Student: The target is isopentenyl-diphosphate Delta-isomerase, with the sequence: MDEMLILVDAEDNSVGSQTKTLVHQQGLLHRAFSIFIFNSQGRLLLQQRAYGKYHSAGLWTNTCCGHPRWGEATQAAAQRRLQEEMGFSTELLQVSSFTYRAEVPGDLIEHEFDHIYVGLFDGEPQEDPEEAHSWLWVDIRQLAQEIKNDPDKFTVWFRTIMNNIDAAEIERWGKLGLR

The starting minibinder is: QEEEEVIFRTTYFYEGDDGKLYKLIQTIYRNKNTGELKVKVTVYIHPDKPSGLLSKKEVEKNRESILEFAKERLKKQ

The predicted pose of the binder on its target:
């Protein structure tokens, strides 16, 4: 069953809906979210996308990504997907947003208005292996260097975030959960 | 629980030479007091045919590579 995504304009106003398949075939701008989960030591939880994923299979990325469904608030969608993919819940704070467009393997196009959420978790993920092949806690500064050295191991949206937002700012995201 | 934490996990699905489906889980534990790492591999018979099925040979190669990848990152922490 092909899910319906929210089409948006450059200011994130809803302008319609379309199937996930057509959205990625035509590069339509749609609403999305990216979740960054940190532990109390300031390390980021990465996931490696499962090999059965629609696109970017087997690539490393931030903790969890997804799309709100039609009629779903973005924060609620982020909470739902974190629980579904990684098997835990935590408070999520929206810290930024950005728009990007990139070609991805399979003649598909990612064109997203991406809402960035952060949260804190010190436990063990209970991931769905159909969604997340692997996960690992990593240091932000080391990660930023690894992305520059071997970008093809990481998803395009994750590379875009890590290359365009200062590592110090990303580290500050991890401290927001510590309060 | 108290002295060890799971800090990395990867999961594979493959078809064995016997035609059965398998789930392989590779986990790294860290001792909270010493920082020492321990690797555990567990294999189960899996009743359902998942998406993203690999061959047994692909699993063996990938499992070794990803374990090395994870250990390098974890040693720097």
């Amino acid at each position: 069953m092909d899910e319906m995504l929210i089409l948006v304009d450059a200011e994130d106003n809803s302008v319609g809906s379309q199937t996930k398949t057509l959205v990625h075939q035509q590069g339509l701008l749609h609403r999305a979210f990216s979740i960054f989960i940190f532990n109390s030591q300031g390390r980021l939880l990465l996931q490696q996308r499962a090999y059965g994923k629609y696109h970017s299979a087997g690539l490393w990325t931030n903790t969890c990504c997804g799309h709100p469904r039609w009629g779903e608030a973005t924060q609620a969608a982020a909470q739902r997907r974190l629980q579904e993919e990684m098997g835990f819940s935590t408070e999520l704070l929206q810290v930024s947003s950005f728009t990007y467009r990139a070609e991805v393997p399979g003649d598909l196009i990612e064109h997203e208005f991406d809402h960035i959420y952060v949260g804190l978790f010190d436990g063990e993920p209970q991931e769905d292996p159909e969604e997340a092949h692997s996960w690992l806690w990593v240091d932000i500064r080391q990660l930023a260097q690894e992305i520059k050295n071997d970008p093809d191991k990481f998803t395009v949206w994750f590379r875009t975030i890590m290359n365009n937002i200062d590592a110090a700012e990303i580290e500050r995201w991890g401290k927001l959960g510590l309060r | 629980q108290e002295e060890e934490e799971v800090i990395f996990r990867t999961t594979y699905f493959y078809e064995g030479d016997d035609g059965k489906l398998y789930k392989l889980i590779q986990t790294i534990y860290r001792n909270k007091n010493t920082g020492e790492l321990k690797v555990k591999v567990t294999v189960y018979i899996h009743p359902d045919k998942p998406s993203g099925l690999l061959s047994k040979k692909e699993v063996e190669k990938n499992r070794e590579s990803i374990l090395e990848f994870a250990k390098e990152r974890l040693k720097k922490q």

Every structure and outcome here reflects a computed prediction of the interface rather than a laboratory measurement.

The first trial is R9L+P50R+F69W+K76T. Binder R9 forms salt bridges with target E124 and E127, P50 grazes target E130, and F69 and K76 rest against target W60 and Q142, respectively. Is this an improvement or a regression?

Tutor: A large predicted regression. The binder cannot be placed reliably, so its new contacts are unknown. Leucine cannot form salt bridges, which may contribute.

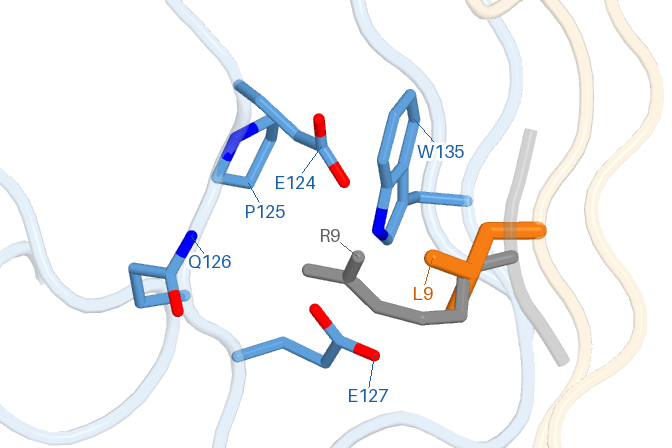
R9L near target E124, E127 and W135, with the old side chain gray, the new one orange and target residues blue. The close-ups each come from a single predicted structure, whose polar contacts are dashed; the description keeps to bonds found in a majority of the models.

Student: Binder L74 touches target L136, and binder K76 touches target Q142. Is L74K+K76R likely to harm binding?

Tutor: Yes, it is predicted to be very harmful, again leaving no dependable placement. A charged lysine may be unwelcome beside nonpolar target L136, though K76R could also matter.

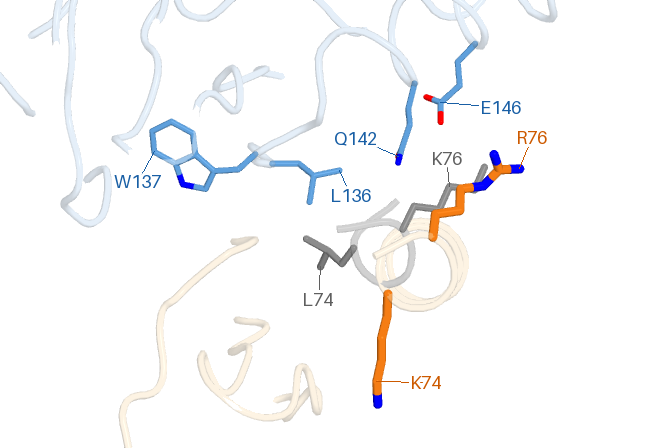
L74K+K76R laid onto the earlier design's pose, near target L136 and Q142.

Student: Besides its salt bridges, binder R9 lies against target W135 and hydrogen-bonds to the backbone of target P125. Binder P50 hardly reaches the target. How would you characterise R9K+P50N?

Tutor: Severely impaired predicted binding, with no trustworthy arrangement of the complex. Lysine keeps the charge, so arginine's reach and flat, hydrogen-bonding tip may matter. Losing proline could also loosen the binder's loop.

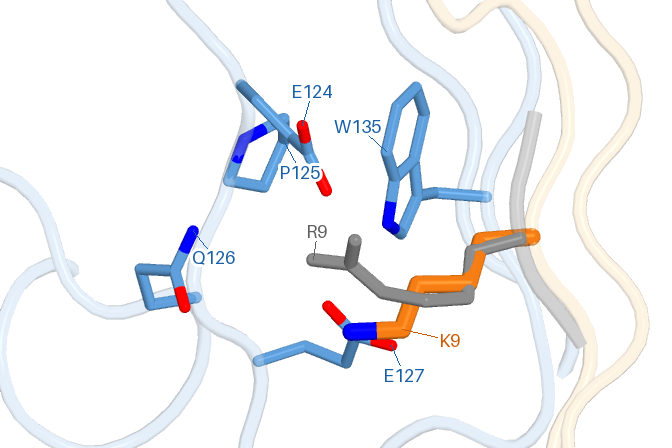
R9K beside target E124, P125, E127 and W135.

Student: In G52Y+K76N, the binder's loop glycine only brushes target Y51 and G52, while its lysine meets target Q142. Improvement or regression?

Tutor: A large predicted improvement, making this the best design so far. Binder Y52 settles against target Y51, N76 still meets target Q142, and binder R73 gains target V138. Pairing aromatic rings plausibly buries more surface, although neither mutation is tested alone.

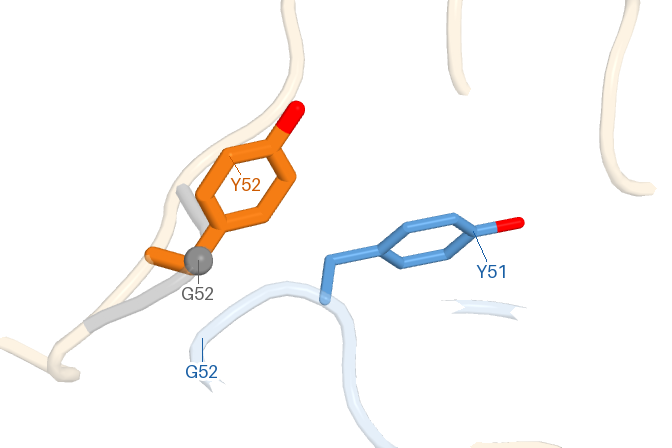
Binder G52Y beside target Y51 and G52.

Student: Is adding V6N+R9M+Y12R+P50I likely to hurt? Binder V6 and R9 both touch target E124 and W135, Y12 touches target H133, and P50 skims target E130.

Tutor: Yes, the expected damage is large, and no reliable complex emerges. Removing arginine's charge and making the valine position polar could both undermine the binder's first strand at the interface.

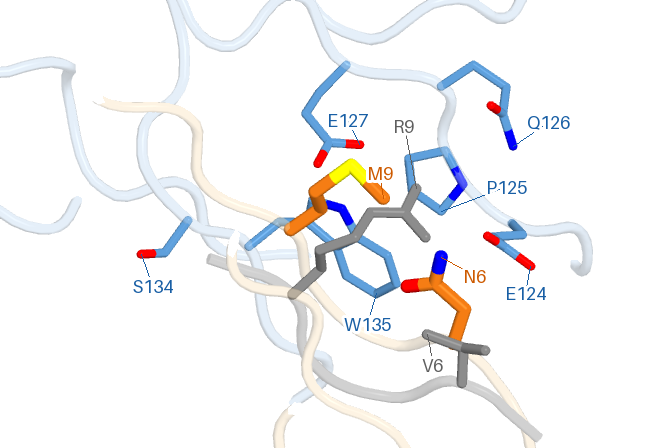
V6N+R9M laid onto the earlier design's pose, near target E124, E127 and W135.

Student: Binder F8 leans on target L136, next to binder R9 and its salt bridges. What is the outcome of F8L+R9K?

Tutor: Impaired binding, as modelled. L8 still reaches target L136, and K9 keeps target E127 but loses E124 and P125. Binder T10 also loses its hydrogen bonding to target H133. Lysine seems unable to reproduce arginine's whole network.

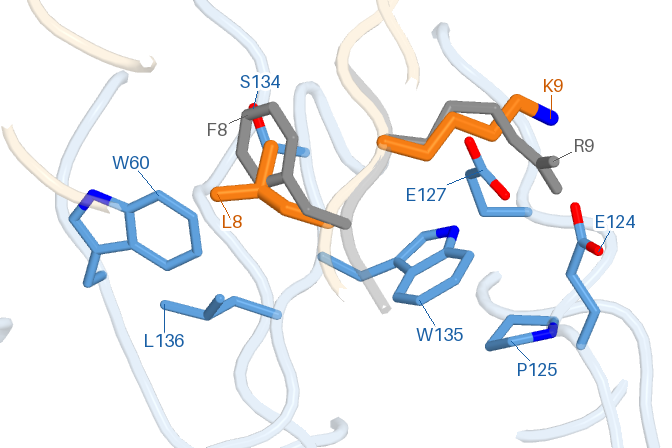
F8L+R9K with target E124, E127, W135 and L136.

Student: F8I+R9K+Y12F+F13L changes those positions again, plus the binder rings resting on target H133 and P129. Does it improve on the best design so far, or regress?

Tutor: It is predicted to regress sharply. I8, F12 and L13 keep their partners, and K9 bridges to target E124 and E127. However, the hydrogen bond to target P125 disappears, as does the backbone bond between binder I7 and target W137. Salt bridges alone apparently do not suffice.

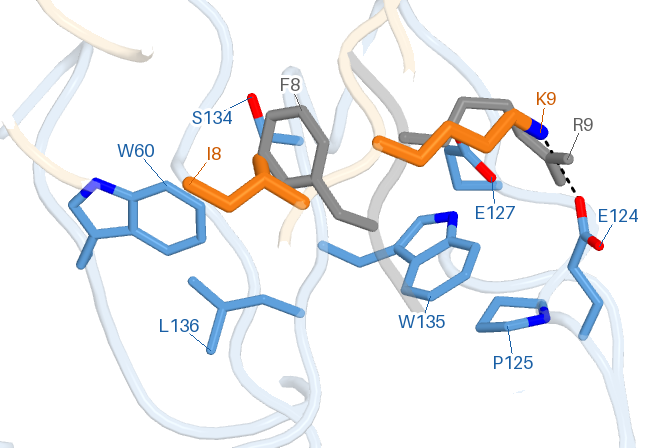
F8I+R9K among target E124, P125, E127 and L136.

Student: Binder H46 has no lasting target contact. R73, on the binder's helix, touches target L136 and V138 and forms a salt bridge with E146. Is H46R+R73M likely to be harmful?

Tutor: No, it is predicted to be highly beneficial, and both mutations carry forward. M73 gives up the salt bridge but lies against target L136, V138, E146 and now L143. This largely nonpolar patch probably prefers an uncharged, flexible side chain. R46 makes no stable contact, though an indirect contribution remains possible.

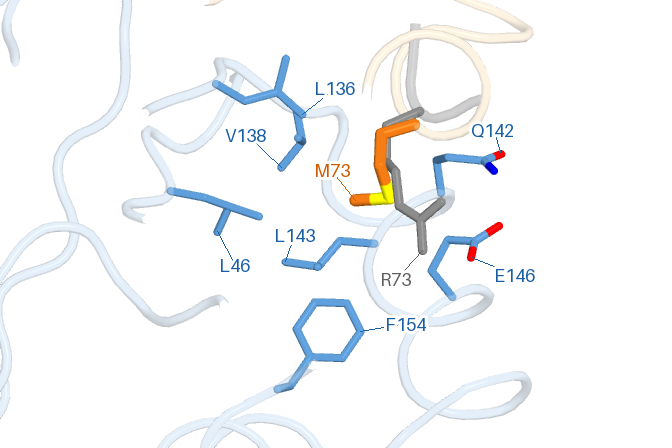
R73M among target L136, V138, L143 and E146.

Student: Binder F8 contacts target L136. Binder E72 hydrogen-bonds through its backbone to target Q142 and sits near the similarly charged E146. How does F8Y+E72T fare?

Tutor: Computed binding is greatly impaired. Y8 keeps target L136, but T72 scarcely reaches Q142, and binder L74 moves from target L136 to R43. Threonine's branching suits helices poorly and may shift this one.

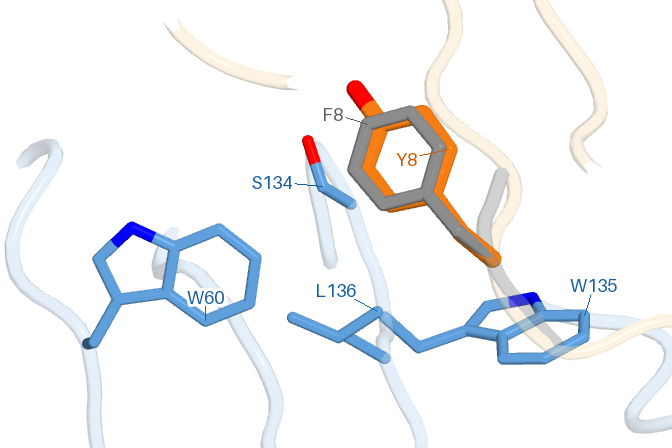
F8Y near target W60 and L136.

Student: On the binder's helix, I66 now only skims the target, while F69 rests against target W60, K153 and F154. Is I66L+F69R an improvement or a regression?

Tutor: A large predicted regression. L66 reaches target W60, but R69 trades the ring's contacts for a salt bridge with target D150. Binder A70 and M73 lose target L136 and L143, respectively. A charge pair probably cannot replace that nonpolar packing.

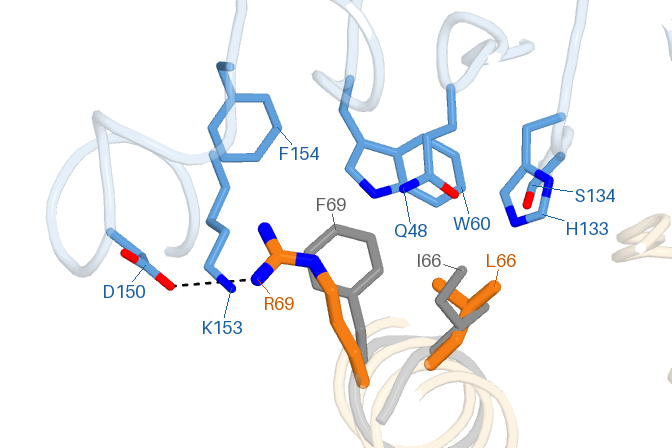
I66L+F69R near target W60, D150, K153 and F154.

Student: E5A+F8Y repeats the mutation beside target L136 and removes a binder glutamate that just grazes target Q41 and R43. Is it likely to hurt?

Tutor: No, it is predicted to be neutral and is not kept. A5 has no persistent contact, and Y8 retains target L136. Tyrosine looks tolerable, which casts suspicion on E72T in the earlier pairing.

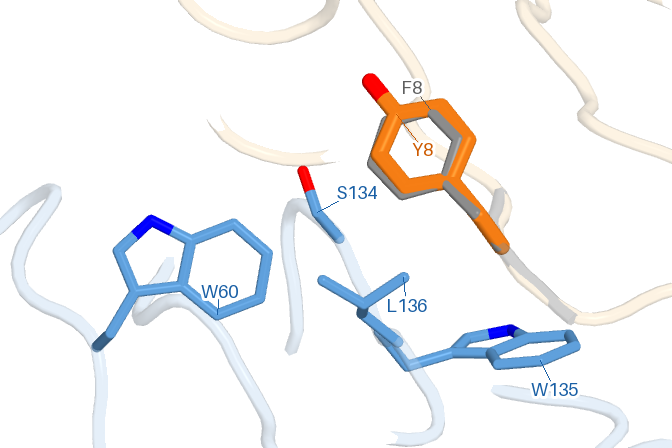
F8Y beside target S134, W135 and L136.

Student: How would you characterise T10N+Y52G+K71E+M73R? Binder T10 hydrogen-bonds to target H133 and S134, Y52 meets target Y51, K71 has no regular partner, and M73 occupies the nonpolar patch.

Tutor: Severely impaired binding, as modelled. N10 loses those hydrogen bonds, binder G52 hardly reaches target Y51, and E71 remains unengaged. R73 exchanges the packing for a salt bridge with target E146. Undoing two previously kept mutations plausibly contributes.

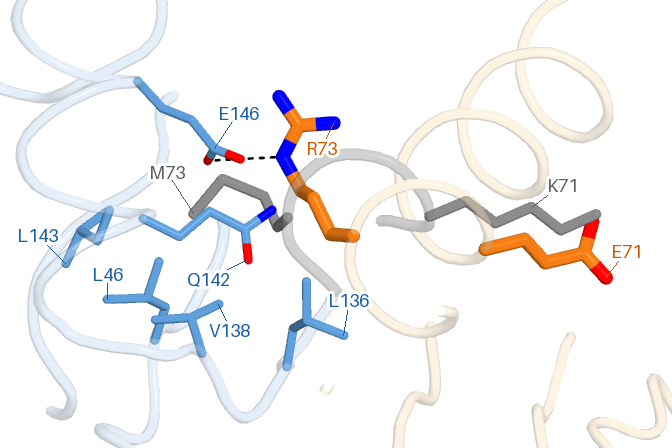
K71E+M73R with target L136, V138, L143 and E146.

Student: Binder F8, Y12 and L54 touch target L136, H133 and Y51, respectively, while I66 makes little contact. Does F8I+Y12A+L54Y+I66W improve or regress?

Tutor: Predicted binding regresses sharply. I8 keeps its partner, and Y54 and W66 reach target H133 as A12 withdraws. Binder F69 loses target F154, and A70 loses target L136, so the added bulk may displace the helix.

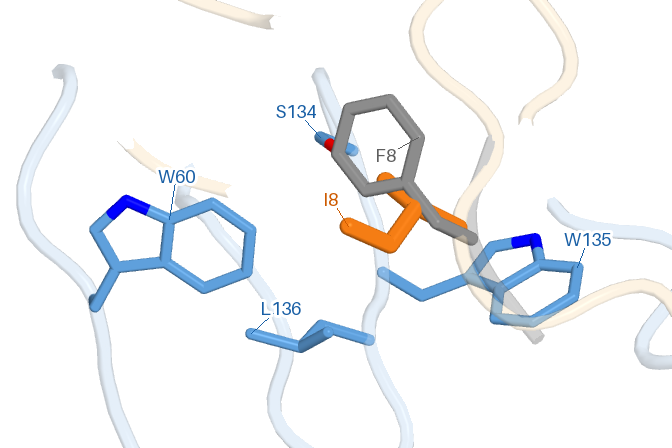
F8I near target W60, W135 and L136.

Student: Is T10Q+S51K+E72S+M73F likely to be harmful? Binder T10 hydrogen-bonds to target H133 and S134, S51 to target E130, and E72 to target Q142, while M73 sits in the nonpolar patch.

Tutor: Yes, the expected harm is large. Q10 loses hydrogen bonding to target H133, and K51 keeps only its backbone bond to E130. S72 gains a bond to target E146 and F73 covers the patch, but binder L74 loses target L136. The rigid ring may fit less comfortably, or the lost bonds may dominate.

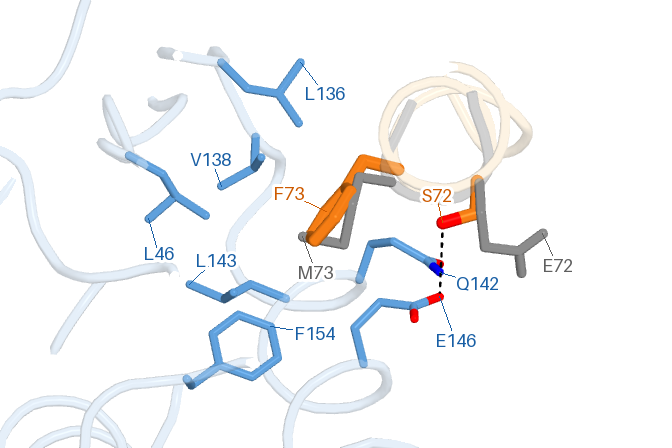
E72S+M73F among target L136, V138, Q142 and E146.

Student: What about R9N+Y12R+L54F+I66V? Binder R9 bridges the target glutamates, Y12 touches target H133, L54 touches target Y51, and I66 is marginal.

Tutor: Computed binding is greatly impaired. N9 hydrogen-bonds to target E127 but forms no salt bridges. R12 and F54 both touch target H133, and V66 stays marginal. Asparagine is probably too short, as well as uncharged, to replace arginine.

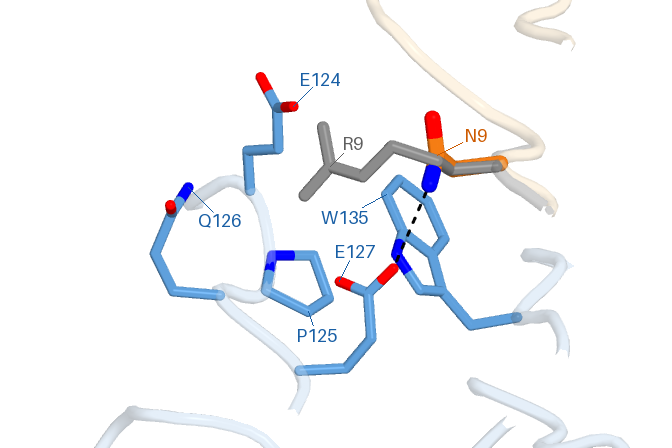
R9N beside target E124, E127 and W135.

Student: Binder T11 lies against target P129 and bonds through its backbone to H133, while binder P50 brushes target E130. Is T11I+P50E an improvement or a regression?

Tutor: A predicted regression. I11 preserves threonine's contacts, but E50 puts a negative charge near target E130, and binder S51 loses its backbone bond there. Repulsion is the likeliest explanation.

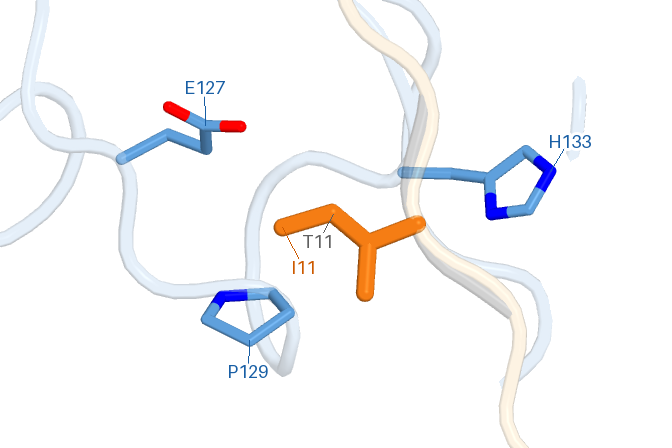
T11I near target E127, P129 and H133.

Student: Binder I7 touches target W137 and pairs with its backbone. Binder F8, Y12 and L54 meet target L136, H133 and Y51. Is I7V+F8S+Y12S+L54M likely to hurt?

Tutor: No, it is predicted to help, and becomes the best design so far. V7 keeps the backbone pairing, S12 largely leaves target H133, and M54 retains target Y51. S8 still touches target L136 and adds a hydrogen bond to the backbone of W135. Binder R9 gains a backbone bond to target S134, and binder E5 engages target Q41 and R43. Smaller side chains may let the strands sit closer.

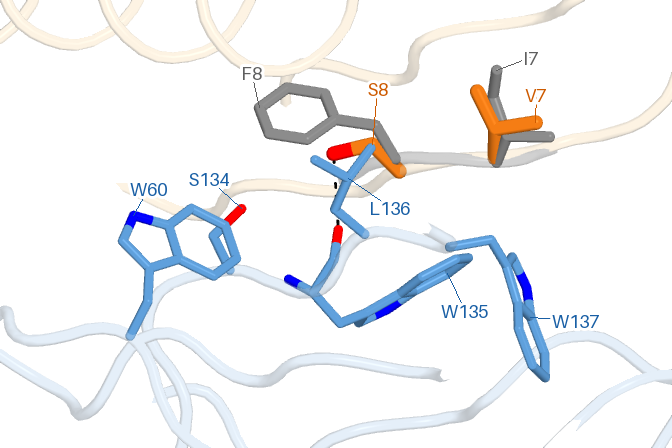
I7V+F8S alongside target W135, L136 and W137.

Student: S8A+Y52R replaces the binder serine bonded to target W135 and the tyrosine against target Y51. What is the outcome?

Tutor: Severely impaired predicted binding. A8 touches target L136 and R52 touches target Y51, but the serine's hydrogen bond disappears, along with binder R9's bond to target S134. The missing hydroxyl, the missing ring or both could be responsible.

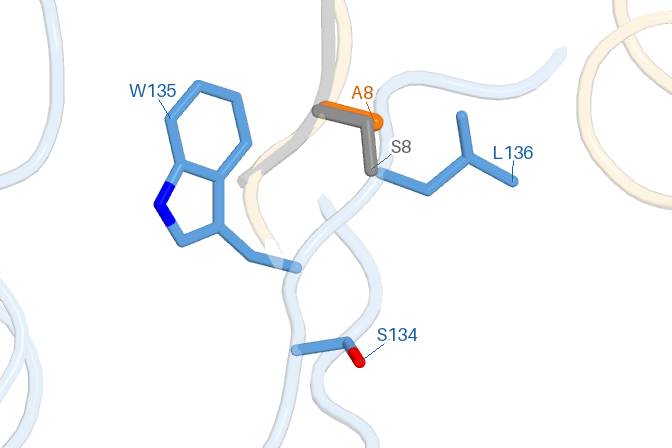
S8A beside target S134, W135 and L136.

Student: Which design is best overall?

Tutor: The one carrying I7V+F8S+Y12S+H46R+G52Y+L54M+R73M+K76N, which has a confidently modelled interface and is predicted to bind far better than the start: QEEEEVVSRTTSFYEGDDGKLYKLIQTIYRNKNTGELKVKVTVYIRPDKPSYLMSKKEVEKNRESILEFAKEMLKNQ

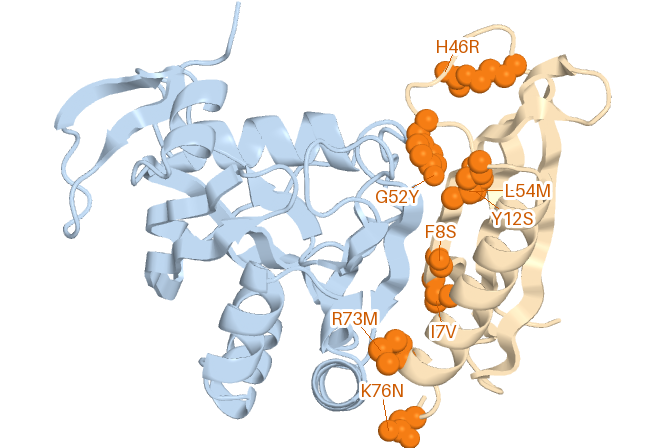
The final complex, with the target pale blue, the binder pale orange and side chains that differ from the start as orange spheres.

Student: What does this target want from a binder?

Tutor: The predictions favor a binder strand paired with the backbone of target H133, W135 and W137. On that strand, they favor R9 for target E124, P125 and E127, flanked by the small hydrogen-bonding S8 and T10. In the binder's loop, S51 suits target E130 and aromatic Y52 suits target Y51. On the helix, they favor aromatic F69 against target W60 and F154, and flexible, nonpolar M73 against target L136, V138 and L143.

They disfavor replacing binder R9, putting charges at binder positions 69, 73 or 74, and placing an acid near target E130. Because the mutations all come in groups, each of these preferences remains an inference.